Substitutions in a minibinder designed against a bacterial DUF3088 domain-containing protein

The binder covers a surface of this DUF3088 domain-containing protein that is made mostly of loops, with contributions from strands and a helix, and that carries both acidic and basic side chains. Nothing here was tested at the bench: the structures and all changes in binding come from computation.

Target sequence: MTKDKLFLLKPDFMDGTEGPFYCPESAPIEGLLSYYPKLREELEVSYLDFPRPRQAISAEIGAENQGMPVLVLKTGGNLPEGVLAGEALGKKFISGDKEICRYLSEVYGIGRAHP

Starting binder, 91 residues: GEEERELLRRAQEIISRLSEIAEIDPKMLKRLIKLANKYAKDVSLAEAEMMINQAESIVKKLESGRSVSSEDIDYAFTILAFARKLEEKLQ

Backbone model:
């Protein structure tokens, strides 16, 4: 894998009969893709449907790690000091909007979230 | 059957751990209340085991202070409805 792989939930998903929803933790990252369009060139961005099982993410980091959003790190990628990553199937991954946005700032050189 | 009872035991353990977290975290308590009355679909034993494995992973992350997405937390709480339905079936 030559690029970090970003998994986001498609907007306007249904949760059973309720909806449509957008994912409040995928949306900030989508905002960064809009602010910094070059990220789409540097990342492999995949949009998944809401229902589980989610085969695309399960194939990367195992069926027990299907939460979204998630960034699956490329082989040999840098892991900045203090970043907590999960590990499964020989791959490291970062979960949640805040940690992913922090990683993007530190590794891809975009702006940092204002405190 | 015996497989179903084991899955129920695992689910009940997860519920106990989630309840402890919810007692000290108002956001978790709010989510628990929101999801308490959702009904689980009928699922195969293999599907149920996958649901339980995911919920265990999520609980471990929460207990260790790792970042967990809101929708992943909601998914872990769906185990409540599954456990209630399975308990009724085994009686």
């Amino acid at each position: 894998m030559t690029k970090d792989k970003l998994f986001l939930l498609k907007p306007d998903f249904m949760d059973g009969t309720e909806g449509p929803f957008y994912c409040p933790e995928s949306a900030p990252i989508e905002g960064l893709l809009s602010y910094y369009p070059k990220l789409r060139e540097e990342l492999e961005v995949s949009y998944l449907d809401f229902p589980r099982p989610r085969q695309a993410i399960s194939a990367e980091i195992g069926a027990e790690n299907q939460g979204m959003p998630v960034l699956v790190l490329k082989t040999g990628g840098n892991l900045p000091e203090g970043v907590l990553a999960g590990e499964a199937l020989g791959k490291k991954f970062i979960s949640g909007d805040k940690e992913i946005c922090r990683y993007l700032s530190e590794v891809y050189g975009i702006g940092r979230a204002h405190p | 059957g015996e497989e179903e009872r084991e899955l129920l035991r695992r689910a009940q353990e997860i519920i106990s751990r989630l309840s402890e977290i919810a007692e000290i975290d108002p956001k978790m308590l709010k989510r628990l209340i929101k999801l308490a009355n959702k009904y689980a679909k009928d699922v195969s034993l293999a599907e149920a085991e996958m649901m339980i494995n995911q919920a265990e992973s999520i609980v471990k992350k929460l207990e260790s202070g790792r970042s967990v997405s809101s929708e992943d937390i909601d998914y872990a709480f769906t185990i409540l409805a599954f456990a209630r339905k399975l308990e009724e079936k085994l009686q």

Each trial alters the template, the best design so far, which at first is the starting binder. Substituted residues always belong to the binder, and the partners they contact belong to the target.

Trial 1. Arginine goes in place of Lys38, a loop residue salt-bridged to target Asp15, and leucine in place of Glu47, which has no stable contact from helix 3. The pair is predicted to weaken binding. The binder adopts another pose, with Leu47 against target Glu99. Arg38 leaves Asp15 for Glu99 and the Gly82 backbone, where nearby target Arg102 may repel it.

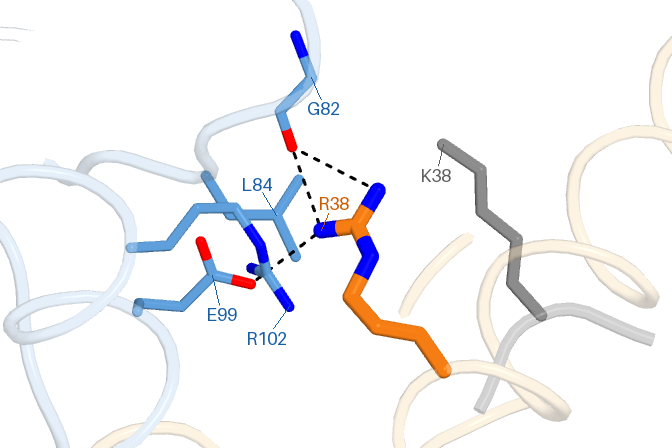
Arginine in place of Lys38 near target Gly82, Glu99 and Arg102, with the old binder overlaid on the new pose (old side chain gray, new orange, target residues blue). Each close-up shows one of several predicted models, with close polar atoms joined by dashes; some don't hold up in repeat predictions, and the text doesn't count them.

Trial 2. Helix 3 takes glutamine in place of Met50, which has no lasting partner, and glutamate in place of Gln54, which hydrogen-bonds to target Arg52 and rests against Glu64 and Gln66. Helix 4 takes glutamine in place of Asp72, which pairs with Arg52 and touches Gly67. A large predicted loss follows, and the binder cannot be placed reliably. Neutralizing Asp72 or putting an acid beside target Glu64 could each be responsible.

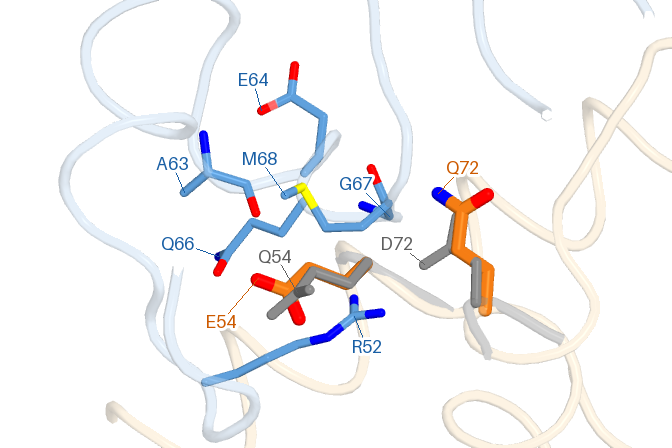
Glutamate in place of Gln54 and glutamine in place of Asp72, overlaid on the template pose near target Arg52, Glu64 and Gly67.

Trial 3. The variant has glutamate in place of Met50, isoleucine in place of Gln54 and aspartate in place of Glu71. From helix 4, Glu71 salt-bridges target Arg52 and Arg54, touches Leu9 and Met68, and hydrogen-bonds to the Met68 backbone. Predicted binding is essentially unchanged, so the template stays. Glu50 and Ile54 only graze the target. Asp71 loses Leu9 but keeps the arginines and Met68, suggesting that a shorter acid suffices.

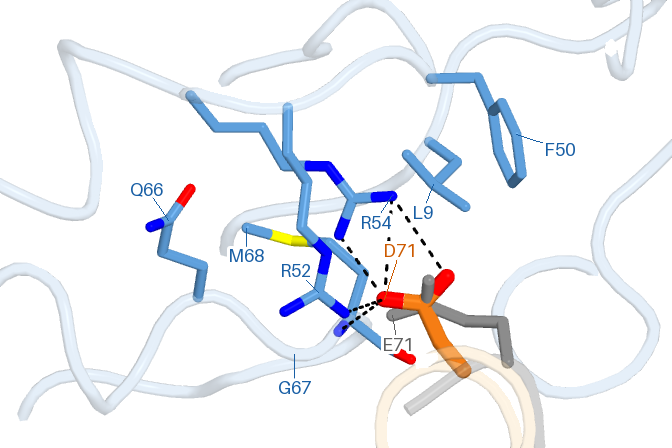
Aspartate in place of Glu71, with target Leu9, Arg52, Arg54 and Met68.

Trial 4. Arginine in place of Lys38, the partner of target Asp15, accompanies threonine in place of Ser69 and phenylalanine in place of Tyr75. Loop residue Ser69 hydrogen-bonds to the target Met68 backbone, and Tyr75 in helix 4 lies against Arg52. The calculation strongly disfavors the set and yields no dependable pose. Threonine's extra methyl may crowd the target backbone, though any of the substitutions could contribute.

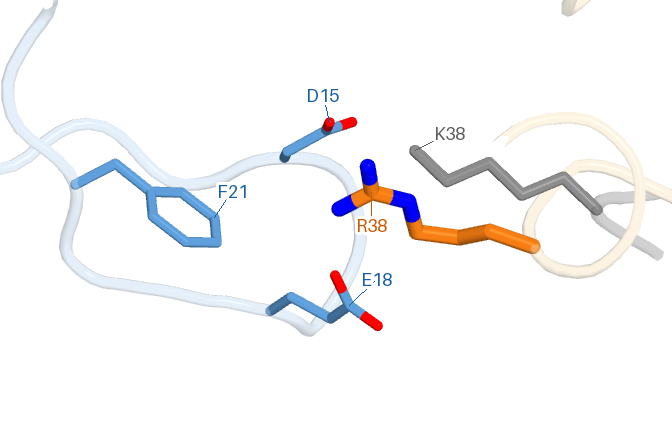
Arginine in place of Lys38, overlaid on the template pose near target Asp15, Glu18 and Phe21.

Trial 5. This trial puts glutamine in place of Arg66, glutamate in place of Ser70 and isoleucine in place of Glu71. Loop residue Arg66 brushes target Ala85 and Gly86, the Ser70 backbone in helix 4 bonds to Glu25, and Glu71 holds Arg52 and Arg54. Binding is predicted to weaken sharply, and the pose is uncertain. Isoleucine cannot form salt bridges, and Glu70 may repel target Glu25.

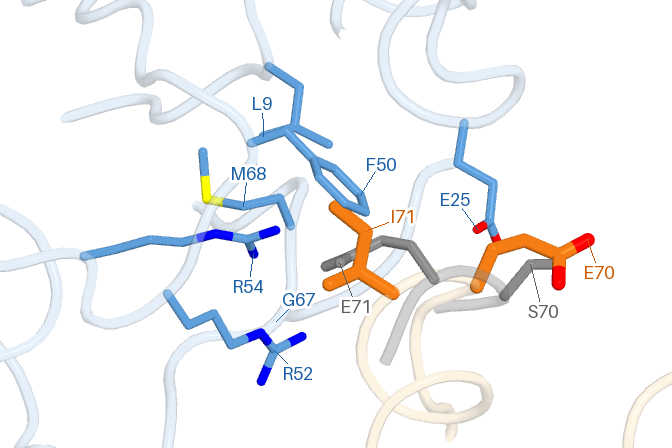
Isoleucine in place of Glu71 and glutamate in place of Ser70, overlaid on the template pose near target Glu25, Arg52 and Arg54.

Trial 6. Histidine goes in place of Ser67, a loop residue bonded to the target Ser95 backbone. The acids facing target Arg52 trade lengths, with aspartate in place of Glu71 and glutamate in place of Asp72. The result is a large predicted loss with no trustworthy placement. Since Asp71 was tolerated in trial 3, His67 and Glu72 are the likelier causes.

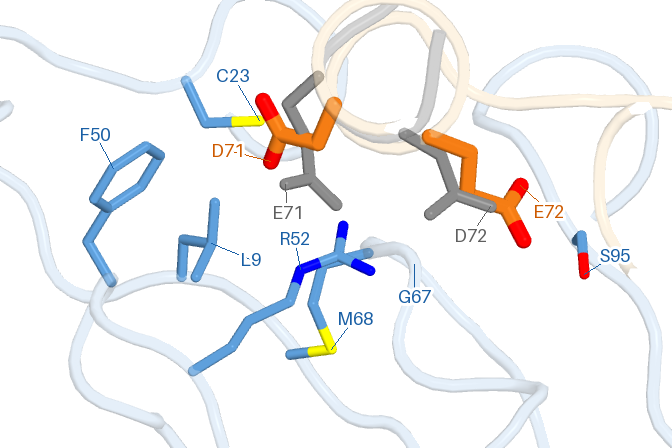
Aspartate in place of Glu71 and glutamate in place of Asp72, overlaid on the template pose near target Arg52, Gly67 and Met68.

Trial 7. The loop before helix 4 receives arginine in place of Ser67 and threonine in place of Ser69. These serines bond to the backbones of target Ser95 and Met68, respectively. The pair is heavily disfavored by the calculation, which finds no convincing pose. Thr69 is shared with trial 4, hinting that a branched side chain fits poorly there.

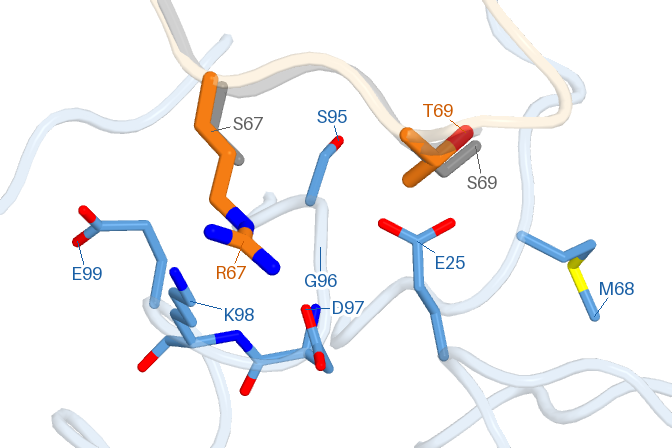
Threonine in place of Ser69 and arginine in place of Ser67, overlaid on the template pose near target Met68, Ser95 and Glu99.

Trial 8. Glutamate in place of the unengaged Met50 is combined with alanine in place of Ser57, which rests on target Glu64 from helix 3, and arginine in place of Ser70, whose backbone bonds to Glu25. The set is predicted to strengthen binding and becomes the template. Ala57 and Arg70 preserve those contacts, while Glu50 grazes target Gln66, against which binder Gln54 no longer packs. New hydrogen bonds join binder Lys61 to the Glu64 backbone and the binder Glu71 backbone to Glu25. Alanine may steady the helix and arginine may complement Glu25, but neither effect is isolated.

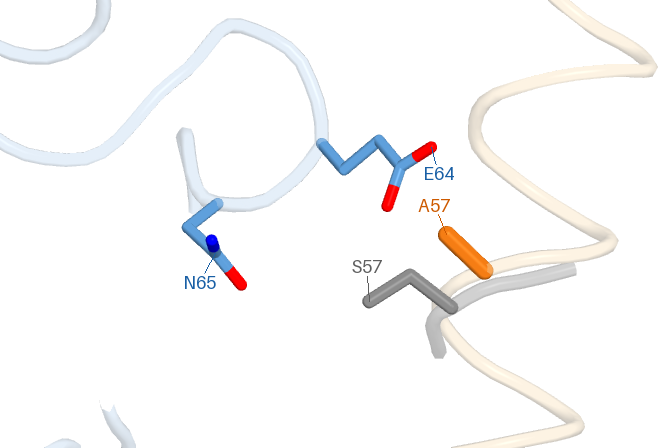
Alanine in place of Ser57, with target Glu64 and Asn65.

Trial 9. Helix 2 takes glutamine in place of Arg31 and arginine in place of Lys34, residues now salt-bridged to target Asp15 and Glu18, respectively. Glutamate in place of Asp72 lengthens a partner of Arg52. The predicted loss is large and the pose unresolved. Glu72 recurs from trial 6, so its length may matter despite the conserved charge.

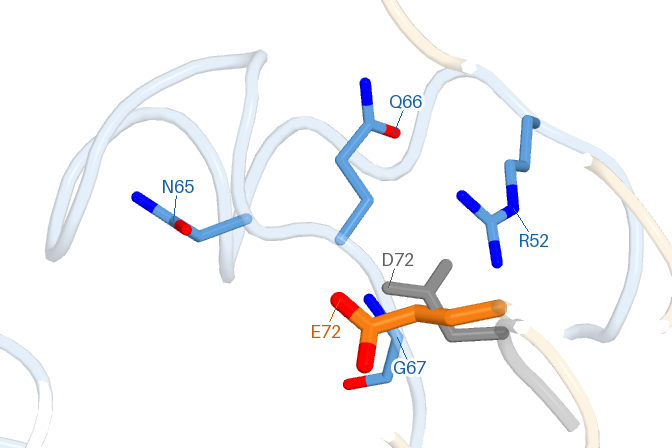
Glutamate in place of Asp72, overlaid on the template pose near target Arg52 and Gly67.

Trial 10. The substitutions are asparagine in place of Ala57, which touches target Glu64, and tyrosine in place of Arg66, which now skims Asn65, Gly86, Glu87 and Phe93. They are predicted to weaken binding greatly, leaving no reliable pose. Asparagine may be too large or too poor a helix former, and a rigid ring may not fit where arginine can bend.

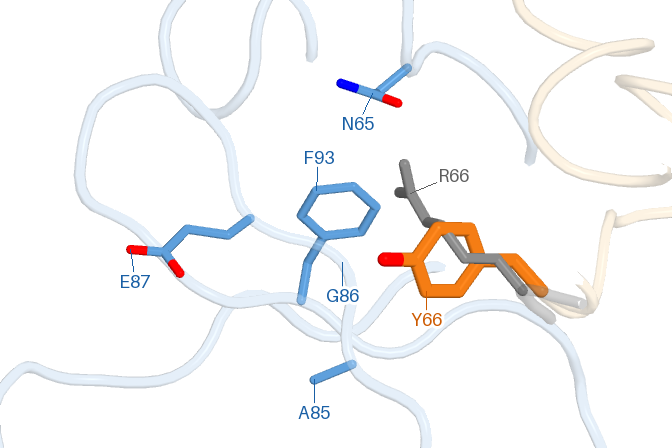
Tyrosine in place of Arg66, overlaid on the template pose near target Gly86, Glu87 and Phe93.

Trial 11. Isoleucine goes in place of the lightly engaged Arg66, and histidine in place of Ser69, the partner of the target Met68 backbone. The calculation disfavors the pair. Ile66 finds no stable partner, whereas His69 packs against target Gly67, Met68, Pro69 and Ser95 and bonds to the backbones of Met68, Pro69 and Gly96. However, binder Arg70 and Glu71 lose their bonds to Glu25, and Glu71 leaves Leu9. The ring may win its contacts by displacing the start of helix 4.

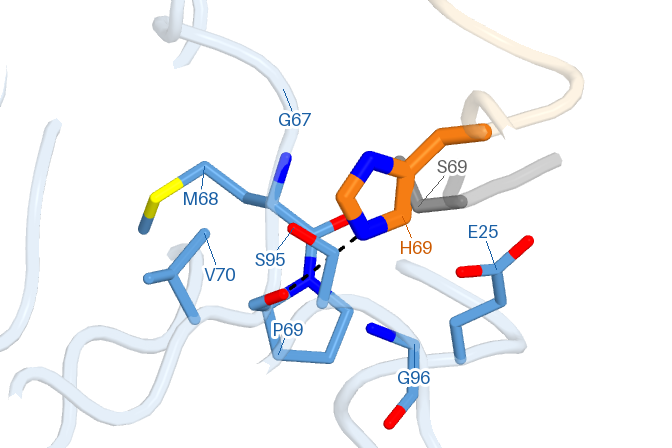
Histidine in place of Ser69, with target Met68, Pro69, Ser95 and Gly96.

Trial 12. The variant carries glutamate in place of Ser67, which bonds to the target Ser95 backbone, and glutamate in place of Asp72, which pairs with Arg52. A large predicted loss results, without a credible pose. Besides the lengthening at position 72, Glu67 may be repelled by target Asp97 and Glu99.

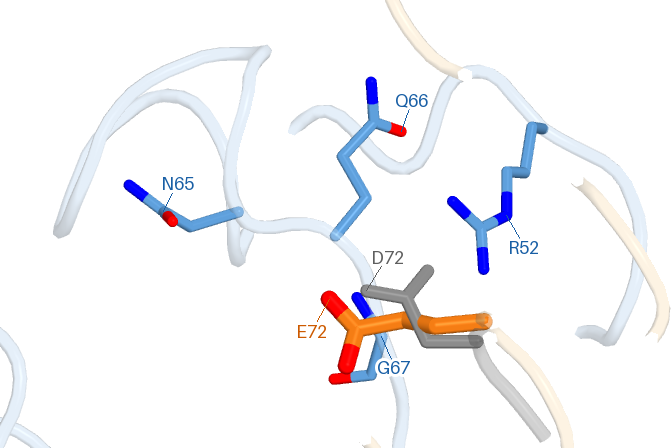
Glutamate in place of Asp72, overlaid on the template pose near target Arg52, Gln66 and Gly67.

Trial 13. Isoleucine in place of Arg66, near target Phe93, joins glutamate in place of Asp72 and methionine in place of Tyr75, both of which contact Arg52. The combination is strongly disfavored, and the calculation cannot place it with confidence. Ile66 still allowed a pose in trial 11, which points toward the changes around target Arg52.

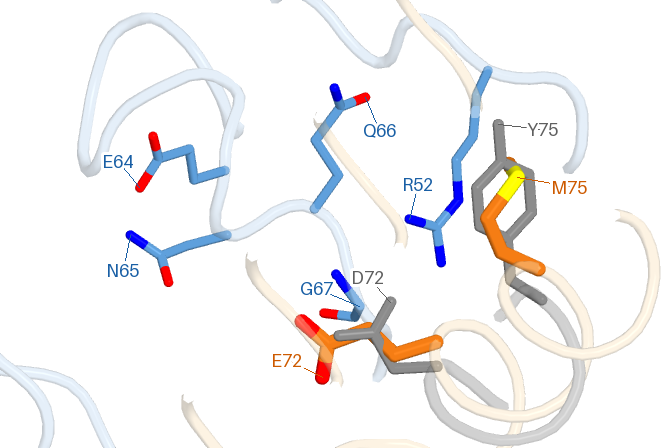
Glutamate in place of Asp72 and methionine in place of Tyr75, overlaid on the template pose near target Arg52 and Gly67.

Trial 14. Tyrosine goes in place of Arg66, at its light contact with target Gly86 and Phe93, and glutamine in place of Glu71, the partner of Arg52 and Arg54. Binding is predicted to weaken markedly, with no settled pose. Glutamine keeps the shape but lacks the charge, a plausible cause, although Tyr66 also accompanied the loss in trial 10.

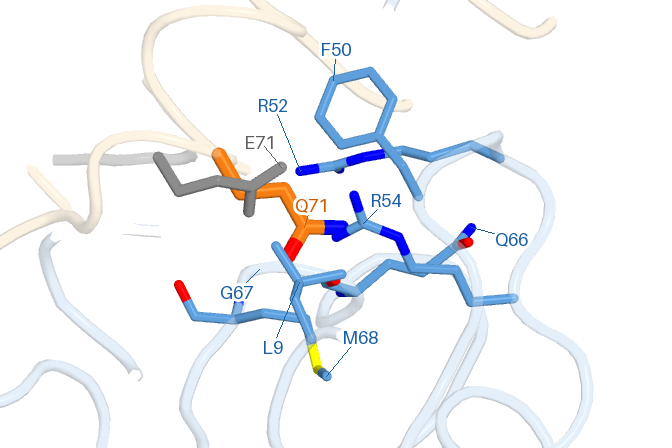
Glutamine in place of Glu71, overlaid on the template pose near target Arg52, Arg54 and Met68.

Trial 15. This trial introduces leucine in place of Ala57, lysine in place of Arg66 and phenylalanine in place of Arg70. The old residues meet target Glu64, the Phe93 region and Glu25, respectively. The predicted loss is large, and the placement is unreliable. Bulky hydrophobic groups beside target glutamates may be at fault.

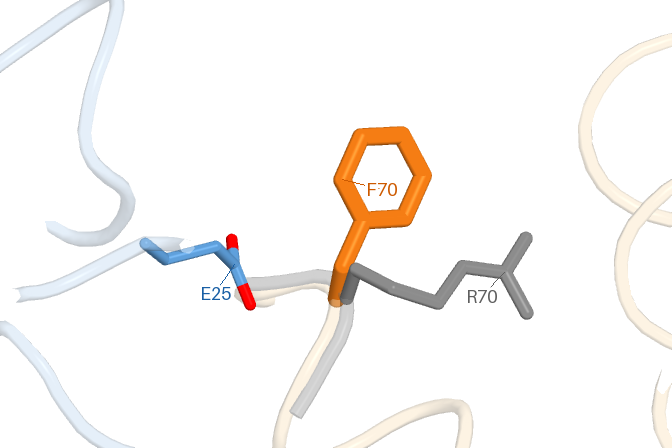
Phenylalanine in place of Arg70, with target Glu25.

Trial 16. Glutamate in place of Arg31 and phenylalanine in place of Lys34 alter the partners of target Asp15 and Glu18. Aspartate in place of Glu71 shortens the acid at Arg52 and Arg54. The calculation shows no clear change, and the template stays. Glu31 and Phe34 make no lasting contact. Asp71 keeps the arginines and the Met68 backbone, and binder Asp72 gains a bond to the Gly67 backbone. The helix 2 salt bridges appear dispensable, unless Asp71 offsets their loss.

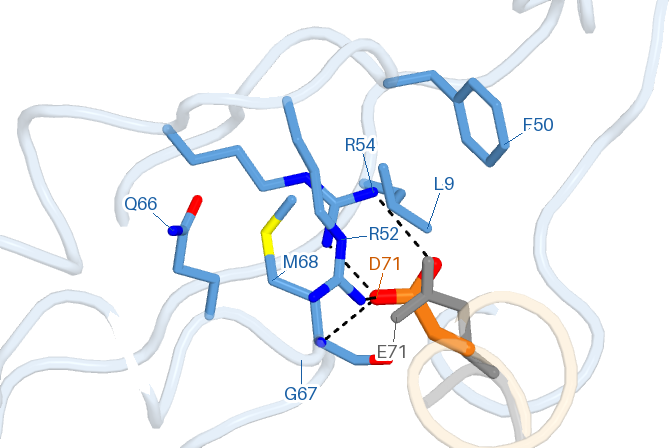
Aspartate in place of Glu71, with target Arg52, Arg54, Gly67 and Met68.

Trial 17. Arginine in place of Ser67, the partner of the target Ser95 backbone, is paired with aspartate in place of Glu71, at Arg52 and Arg54. A predicted gain makes this the template. Arg67 forms salt bridges with target Glu25, Asp97 and Glu99. Asp71 gives up Leu9 and Glu25 but retains the arginines and Met68, and binder Asp72 again bonds to the Gly67 backbone. Charge pairing and a closer fit of helix 4 may both help. The tolerance of Arg67 here casts further suspicion on Thr69 in trial 7.

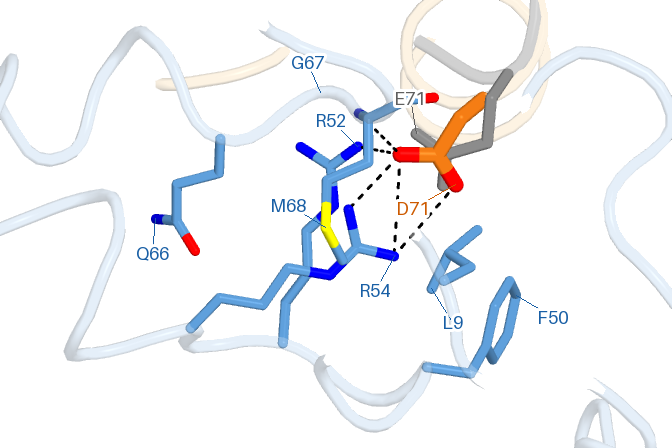
Aspartate in place of Glu71, with target Phe50, Arg52, Arg54 and Met68.

Trial 18. Serine goes in place of Lys61, which hydrogen-bonds from helix 3 to target Asn65 and the Glu64 backbone, and alanine in place of Arg67, which pairs with Glu25, Asp97 and Glu99. The calculation favors this variant, and it is carried forward. Ser61 has no stable partner, and Ala67 simply rests on Glu99. Meanwhile, binder Gln54 gains packing against Glu64, and binder Arg66 against Leu84 and Ala85. Smaller side chains may let their neighbors settle closer, and the lost polar contacts seem not to be essential.

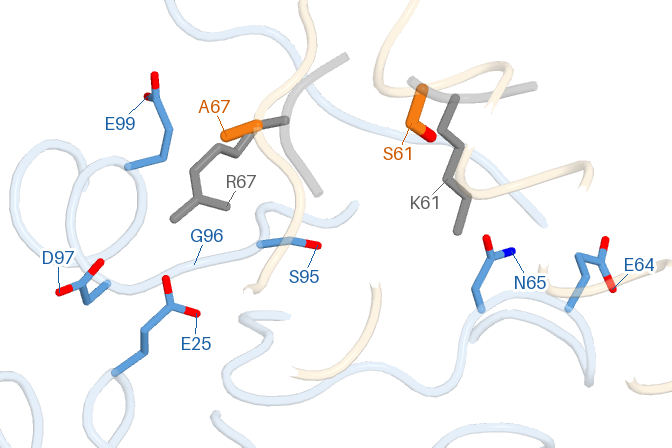
Alanine in place of Arg67 and serine in place of Lys61, with target Glu25, Glu64, Asn65, Asp97 and Glu99.

Trial 19. The loops receive arginine in place of Lys38, histidine in place of Asp42 and arginine in place of Ala67. Lys38 pairs with target Asp15, Asp42 has no steady partner, and Ala67 touches Glu99. The set is predicted to weaken binding. Arg38 keeps the salt bridge, His42 stays unengaged, and binder Lys27 no longer lies near target Lys98. Arg67 touches Glu99 but now sits close to Lys98 without its earlier salt bridges, so repulsion may contribute.

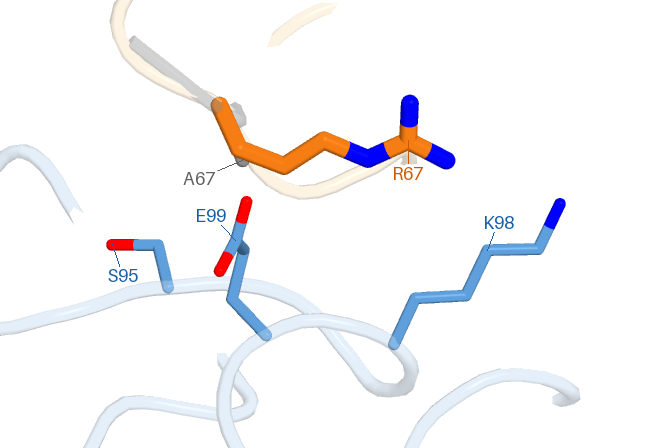
Arginine in place of Ala67, with target Ser95, Lys98 and Glu99.

The best design is that of trial 18, which differs from the start by Glu50, Ala57, Ser61, Ala67, Arg70 and Asp71. It shows a large predicted gain over the starting binder, and its interface is modelled with confidence.

Final binder: GEEERELLRRAQEIISRLSEIAEIDPKMLKRLIKLANKYAKDVSLAEAEEMINQAEAIVKSLESGRAVSRDDIDYAFTILAFARKLEEKLQ

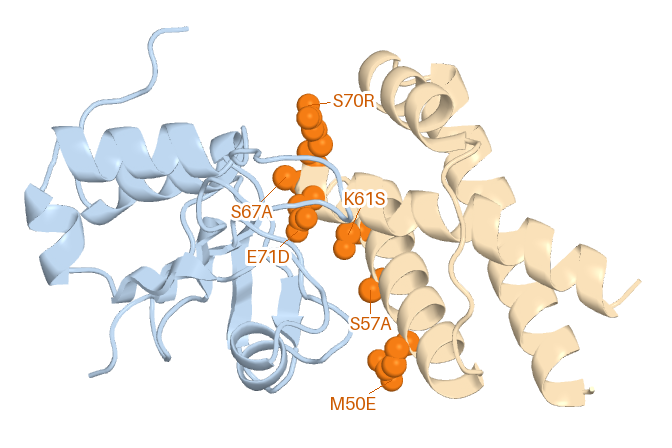
The final complex, with the target pale blue, the binder pale orange and side chains that differ from the start as orange spheres.

Because substitutions were always made in groups, preferences at single positions are inferences. The predictions chiefly favor acids at the start of helix 4, facing target Arg52 and Arg54 and bonding to the Gly67 and Met68 backbone. Binder position 71 accepts aspartate or glutamate, whereas every variant that replaces Asp72 brings a large predicted loss. Binder Tyr75 and Gln54 also meet Arg52, though position 54 tolerates isoleucine.

Around this center, the predictions favor small residues at binder positions 57 and 67, against target Glu64 and Glu99, and serine at 61 and 69. They favor Arg70 beside target Glu25, Lys38 opposite Asp15, and Arg66, which in the final complex lies along Leu84, Ala85, Gly86 and Phe93 and hydrogen-bonds to Ser95. They argue against neutralizing either central acid, lengthening Asp72, enlarging position 57 or 69, and replacing Arg66 or Lys38. Arginine at 67 depends on its context, since it can meet either the target's acids or its Lys98.